# Fitting a helical minibinder to a polyketide cyclase/dehydrase

The binder covers a largely hydrophobic surface on a polyketide cyclase/dehydrase from Microthrixaceae. A helical stretch of the target presents prolines and aliphatic and aromatic side chains, with arginine at one end and a loop alongside.

Target sequence: MSRIELTVDVKADVASTWGVLADVGHHDRWMEDAVSIRFEGSRRSGEGTIFFAATRVGPFRTTDRMVVTEWVDEQRMAVRHEGAVTGTGVFSLEPRDGGGTTVRWSEQLEFPWWFGGPPAQVLARPFLMWVWRRNLSNLARLVDAGPAV

Starting binder, 63 residues: NEYRRRYERVVRETREELIRRGDAGLLEFLEDMAAALDASGLSDEEKLRAAQFINRGIQAFLQ

Computed backbone of the complex, before any changes:
Amino acid sequence: MSRIELTVDVKADVASTWGVLADVGHHDRWMEDAVSIRFEGSRRSGEGTIFFAATRVGPFRTTDRMVVTEWVDEQRMAVRHEGAVTGTGVFSLEPRDGGGTTVRWSEQLEFPWWFGGPPAQVLARPFLMWVWRRNLSNLARLVDAGPAV
Amino acid sequence: NEYRRRYERVVRETREELIRRGDAGLLEFLEDMAAALDASGLSDEEKLRAAQFINRGIQAFLQ
């Protein structure tokens, strides 16, 4: 089981930041590993939303079935991974004193034991950290819309 | 032991290549991976195999 937690601070307020996160169908705009998002059923937001996230990282491709298990507007979105890789992920938003938002991503995943063996267990956490550092950096740039420095 | 020396060489050569290319993102990735392997209870042979796999992944990503 691999557990990670990351934060990024953005200049945008909670409502604007949430608007980007809550737009599940367009997560591929900031998640570099996301190839496509396809919904199951008619629900597009809120608890019970089901979607398939097709992802690619290097030579690896996978499609995960995701179920939104918690949805609190402007505060929190939790998802459950279903498939060969299982687990949970949670986005949390907290307003910052003086303006802006802290975005937290926490994730706990289980990989099948036969997948990569003992080295894969050792490397899963740093790999996920690398992926999500990139994703949160892209999210911050998208949400903050262009302070170039 | 020989596995340890080979492991260290793979990491060093991969690091040097990424420095030459100026790819700071992949360099940080490599250093995090190496730190996790060094801190692990894996055998030297397992560390070597993991480092070789990491190098192949980095090479594929660079294409």

In binder helix 2, Phe29, Met33, Ala36 and Leu37 cover target Leu123, Pro126, Phe127 and Trp130, while Glu28 and Asp32 form salt bridges with target Arg133. The binder's loop residues Ser40 and Leu42 together cover target Pro118, Pro119 and Val122. From binder helix 3, Phe53, Ile54 and Phe61 meet target Phe60, Leu123 and Trp130, respectively.

Every structure and effect on binding here comes from a computer model's assessment, not from measurement. Each candidate is compared with the incumbent, the best design so far.

## S40W

Replacing binder Ser40 with tryptophan is predicted to be deleterious. The serine rests against target Val122, whereas the candidate cannot be placed reliably on the target. A bulky indole may be hard to accommodate in this loop.

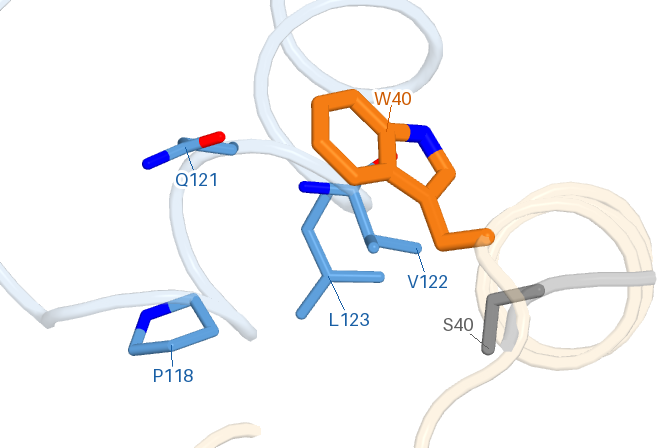
S40W laid onto the earlier pose, with the old side chain gray, the new one orange, and target Pro118, Gln121, Val122 and Leu123 blue. These views use one predicted model apiece and draw its polar contacts as dashes; the description keeps to bonds found in a majority of the models.

## G25V

With G25V, computed binding stays about level. Gly25, in binder helix 2, only grazes target Trp130, and valine makes fuller contact with the ring. The added contact brings no evident advantage, so glycine stays.

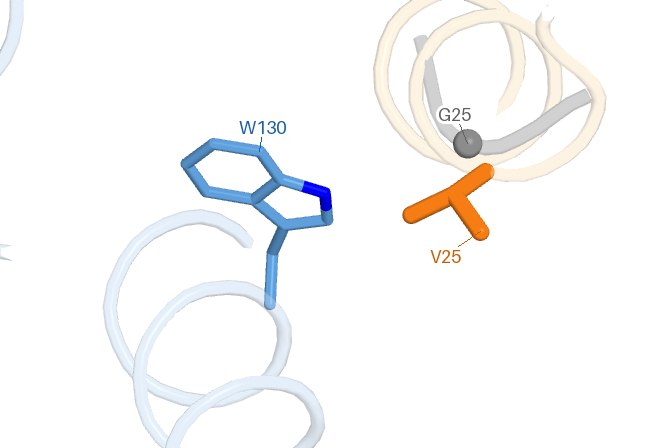
G25V beside target Trp130.

## F29L+L42F

The pair F29L+L42F is predicted to be neutral. Binder Leu29 keeps target Trp130 but exchanges Phe127 for Pro126. Binder Phe42 covers the same residues as the leucine did, while Ser40 loses its contact with target Val122. These hydrophobic replacements seem tolerable together, though their separate effects are unknown, and neither is kept.

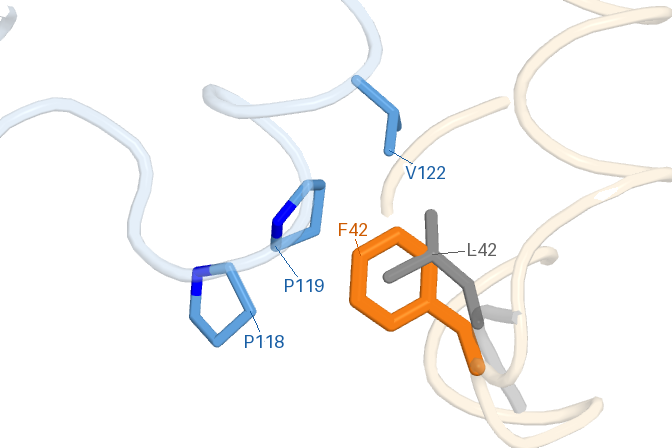
L42F with target Pro118, Pro119 and Val122.

## F29Y

The F29Y candidate is predicted to bind more weakly. Binder Phe29 lies against target Phe127 and Trp130, and with tyrosine no dependable binding arrangement emerges. Since the only addition is a hydroxyl, the likely cost is a polar group in nonpolar surroundings.

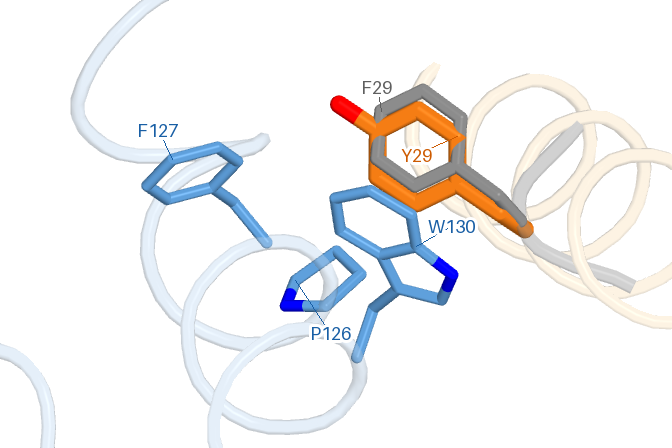
F29Y near target Pro126, Phe127 and Trp130.

## G25M

Methionine at binder position 25 leaves predicted binding essentially unchanged. Where glycine brushes target Trp130, the long side chain reaches target Arg134. Ordering such a flexible chain may cost as much as the contact returns.

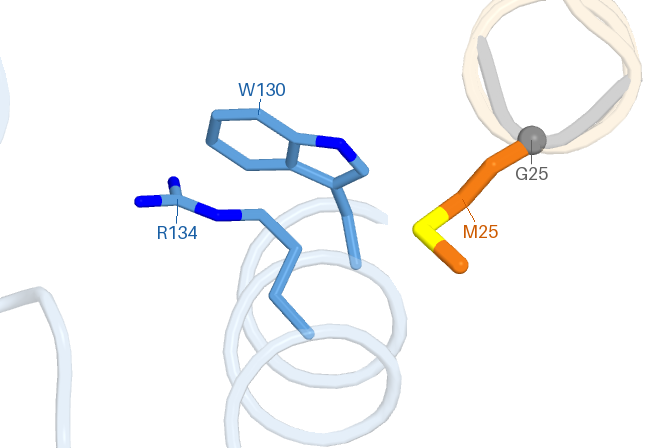
G25M with target Trp130 and Arg134, the old binder laid onto the new pose.

## L42M

Computed binding goes down with L42M. Binder Leu42 fits against target Pro118, Pro119 and Val122, but the methionine candidate has no well-defined position on the target. Both residues are hydrophobic, which suggests that shape or rigidity also matters here.

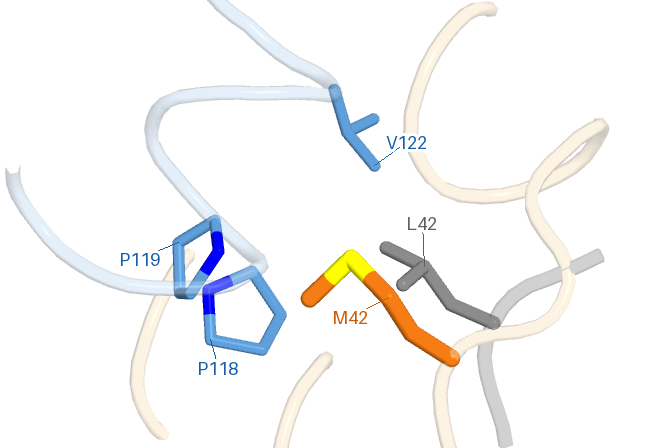
L42M beside target Pro118, Pro119 and Val122.

## L42R

Arginine in place of binder Leu42 is predicted to be deleterious. The modelled complex becomes uncertain, so no new contacts can be assigned. The target prolines and valine that leucine covers have no side-chain groups to satisfy a charge, a plausible reason for the loss.

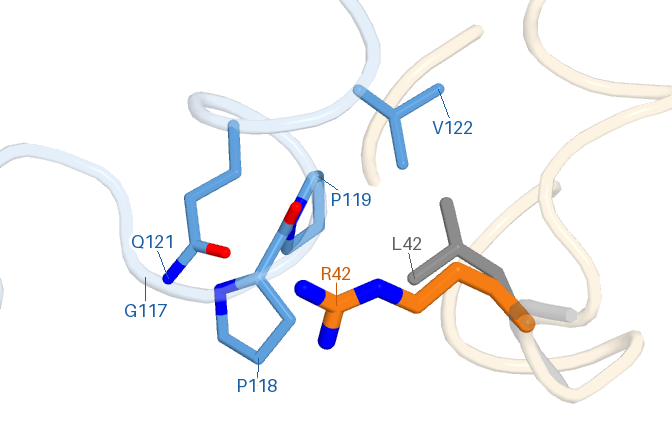
L42R laid onto the earlier pose, near target Pro118, Pro119, Gln121 and Val122.

## S40R

With S40R, the binder is predicted to bind more weakly. Serine's contact with target Val122 gives way to an unreliable placement. Arginine and tryptophan differ chemically but are both large, pointing to a size limit or to a role for serine in shaping the loop.

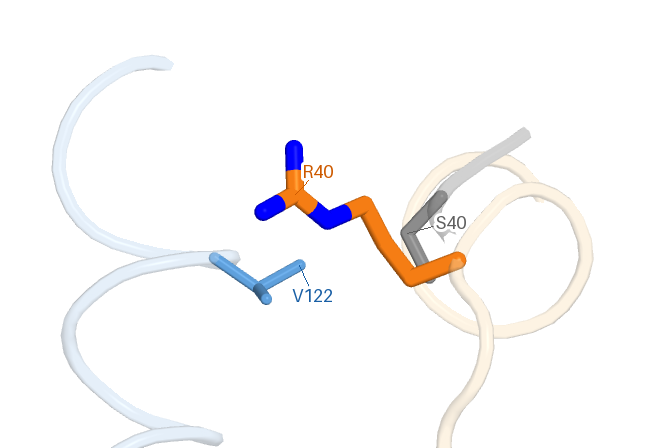
S40R next to target Val122.

## F61L

The F61L mutation is predicted to be neutral. Leucine in binder helix 3 touches target Trp130 just as phenylalanine does, so this contact apparently needs no aromatic ring. The incumbent retains Phe61.

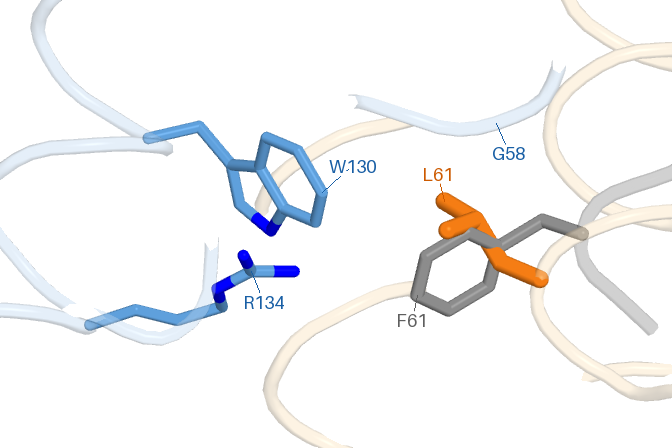
F61L with target Gly58, Trp130 and Arg134.

## S40Y

Tyrosine at binder position 40 lowers computed binding. The incumbent's serine meets target Val122, but this candidate's contacts cannot be established. The result strengthens the inference that large side chains do not suit this loop position.

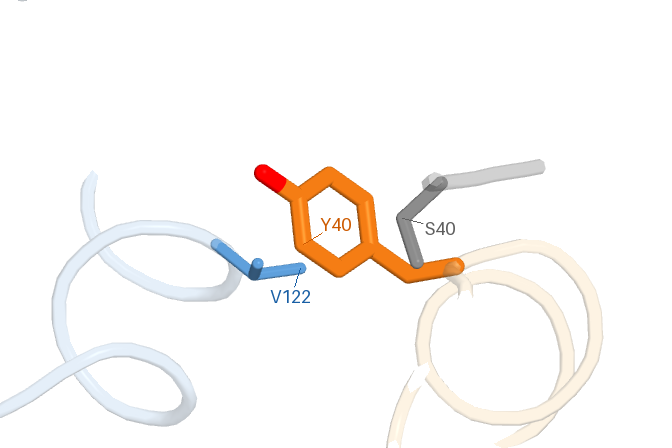
S40Y next to target Val122.

## G25F

The G25F candidate is predicted to bind about as tightly as the incumbent. In place of glycine's glancing contact, binder Phe25 makes a backbone hydrogen bond with target Trp130 and leans on target Arg134. Valine, methionine and phenylalanine all add contacts without a clear gain, suggesting a permissive position that contributes little.

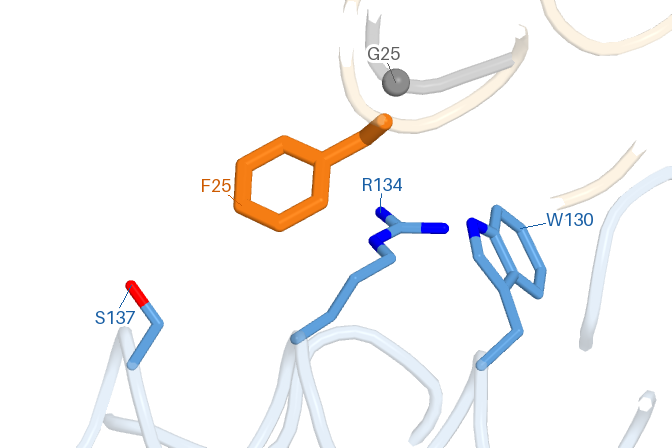
G25F with target Trp130, Arg134 and Ser137.

## A36T+I54W

Combining A36T with I54W is predicted to be deleterious. In the incumbent, Ala36 sits on target Pro126 and Ile54 on target Leu123; the candidate yields no trustworthy complex. Both mutations add bulk and could crowd the interface, and threonine is also a poorer helix former than alanine. Neither can be blamed individually.

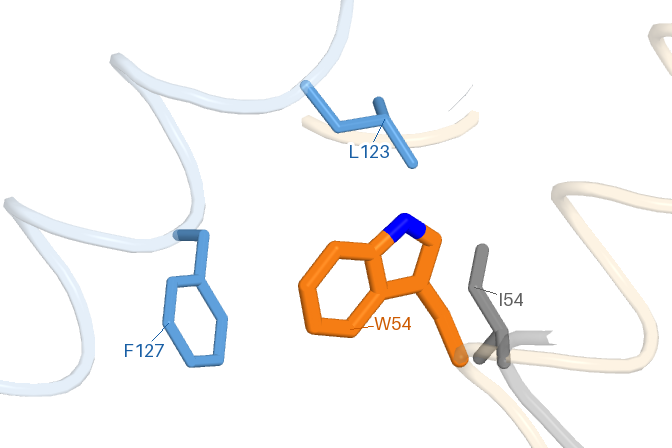
I54W near target Leu123 and Phe127.

## F53M

Computed binding holds steady with F53M. Binder Phe53 rests against target Phe60, whereas methionine finds no consistent partner. That aromatic contact therefore appears dispensable, although the candidate does not displace the incumbent.

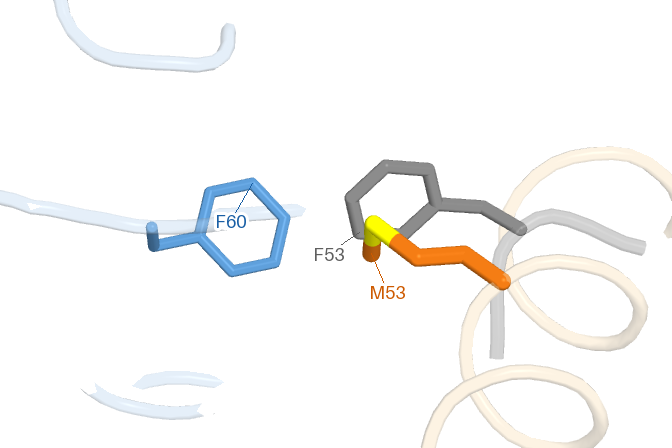
F53M beside target Phe60.

## A50G

The A50G candidate is predicted to bind more tightly and becomes the incumbent. At this position in binder helix 3, both alanine and glycine only skim target Pro119 and Leu123. Elsewhere, binder Glu46 gains a contact with target Pro118. Glycine usually destabilizes a helix, but removing the methyl group may let this one settle better against the target. The local contacts alone do not explain the gain.

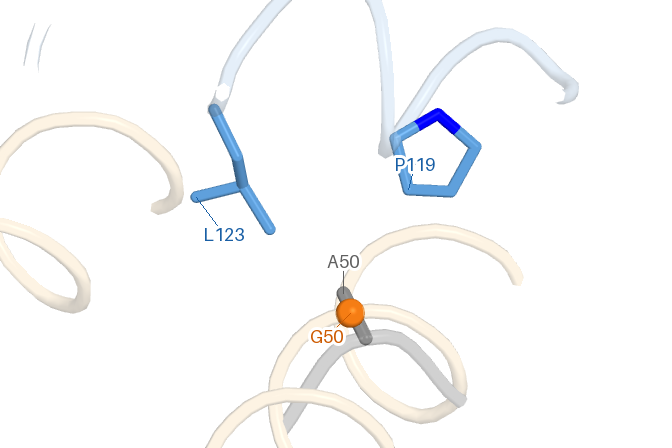
A50G with target Pro119 and Leu123.

## I54V

Computed binding goes up with I54V, which is carried forward alongside A50G. Valine, one carbon smaller than isoleucine, preserves the contact with target Leu123. Binder Ala60 now meets target Pro59, while binder Met33 loses target Phe127. A smaller side chain may allow helix 3 to seat more comfortably. The A36T+I54W result fits that reading, though it does not isolate position 54.

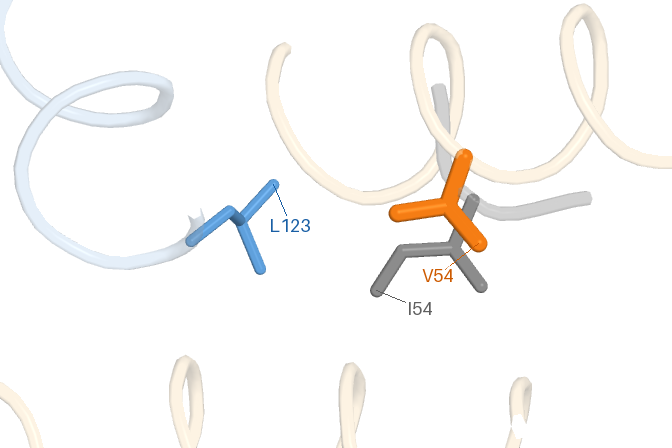
I54V against target Leu123.

## M33S

Changing binder Met33 to serine is predicted to be beneficial, and the mutation is kept. Methionine lies against target Leu123 and Pro126, which serine scarcely reaches. However, binder Phe29 gains target Pro126, and binder Glu28 rests against target Arg133, recovering the salt bridge seen in the starting design.

Other contacts lapse: binder Glu46 with target Pro118, binder Ala60 with target Gly58, and binder Phe61 with target Val57. The pattern suggests that removing bulk shifts the binder in favor of neighboring helix 2 contacts. A mutation can thus improve a modelled interface while making less contact itself.

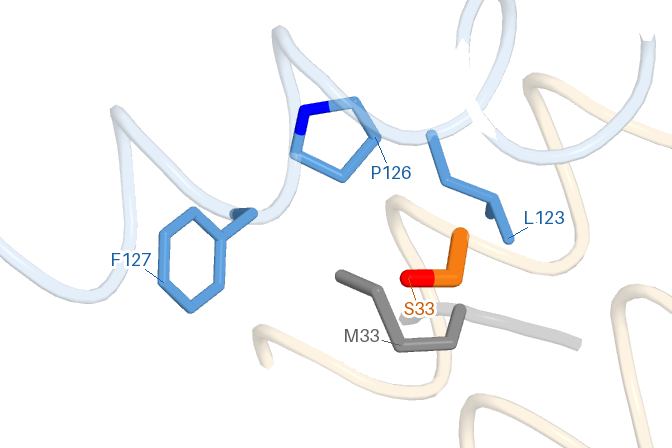
M33S with target Leu123, Pro126 and Phe127.

## F53M+F61L

With F53M+F61L, the candidate is predicted to bind more tightly, and it takes over as incumbent. Binder residue 53 trades target Phe60 for Ala120. Binder residue 61 keeps target Trp130 and exchanges target Arg134 for Val57.

Each mutation alone is predicted to be neutral in the starting design, where neither makes its new contact. The gain may depend on their combination, on the smaller residues now at binder positions 33, 50 and 54, or on both. A neutral result therefore need not carry over to another sequence.

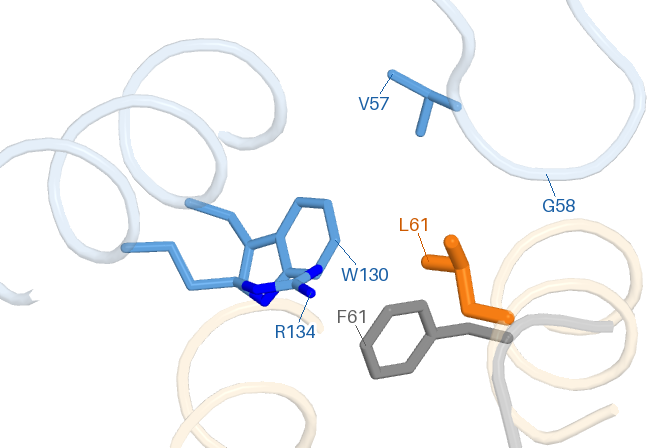
F61L with target Val57, Gly58, Trp130 and Arg134.

## F29H

Histidine at binder position 29 brings computed binding down, so phenylalanine stays. His29 still touches target Phe127 and Trp130 but loses Pro126. Its ring is smaller and more polar. Because tyrosine is also disfavored, while leucine is tolerated in F29L+L42F, polarity is the likelier problem.

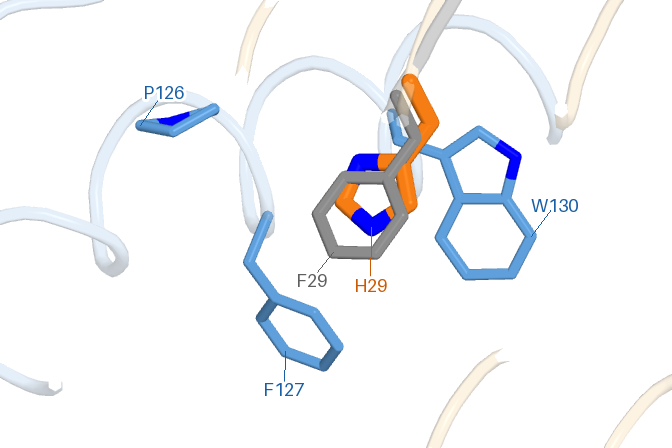
F29H with target Pro126, Phe127 and Trp130.

## M33S+A50G+F53M+I54V+F61L

The best design of the series carries these five mutations. It is predicted to bind far more tightly than the starting design, and its interface is modelled with confidence.

Final binder: NEYRRRYERVVRETREELIRRGDAGLLEFLEDSAAALDASGLSDEEKLRGAQMVNRGIQALLQ

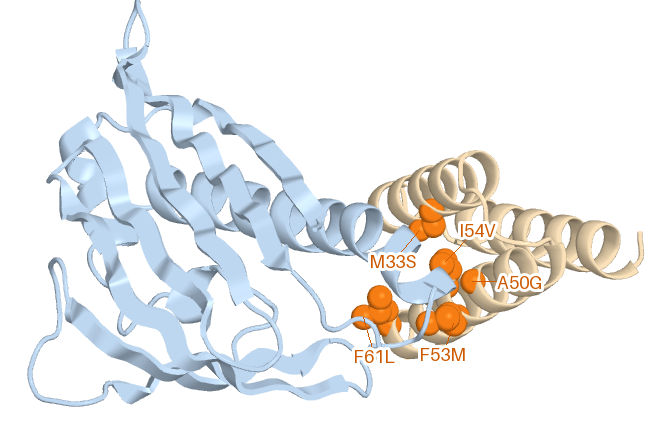
The final complex, with the target pale blue, the binder pale orange and side chains that differ from the start as orange spheres.

## What the target wants from a binder

The predictions favor a hydrophobic face with acidic residues at one end. Binder Phe29 covers target Pro126, Phe127 and Trp130, with binder Leu26 also on Trp130 and binder Leu37 on target Val122 and Leu123. Binder Glu28 and Asp32 pair with target Arg133, although neither is varied here. In the binder loop, a small Ser40 and a branched Leu42 suit the patch formed by target Pro118, Pro119 and Val122.

Around target Leu123, the predictions favor less bulk: serine at binder position 33, glycine at 50 and valine at 54. In that setting, binder Met53 and Leu61 are together preferred to phenylalanines, reaching target Ala120, Val57 and Trp130. Enlarging binder position 25 offers no computed benefit. The binder changes that the predictions disfavor are polar rings at 29, large side chains at 40, methionine or arginine at 42, and the combined bulk of A36T+I54W.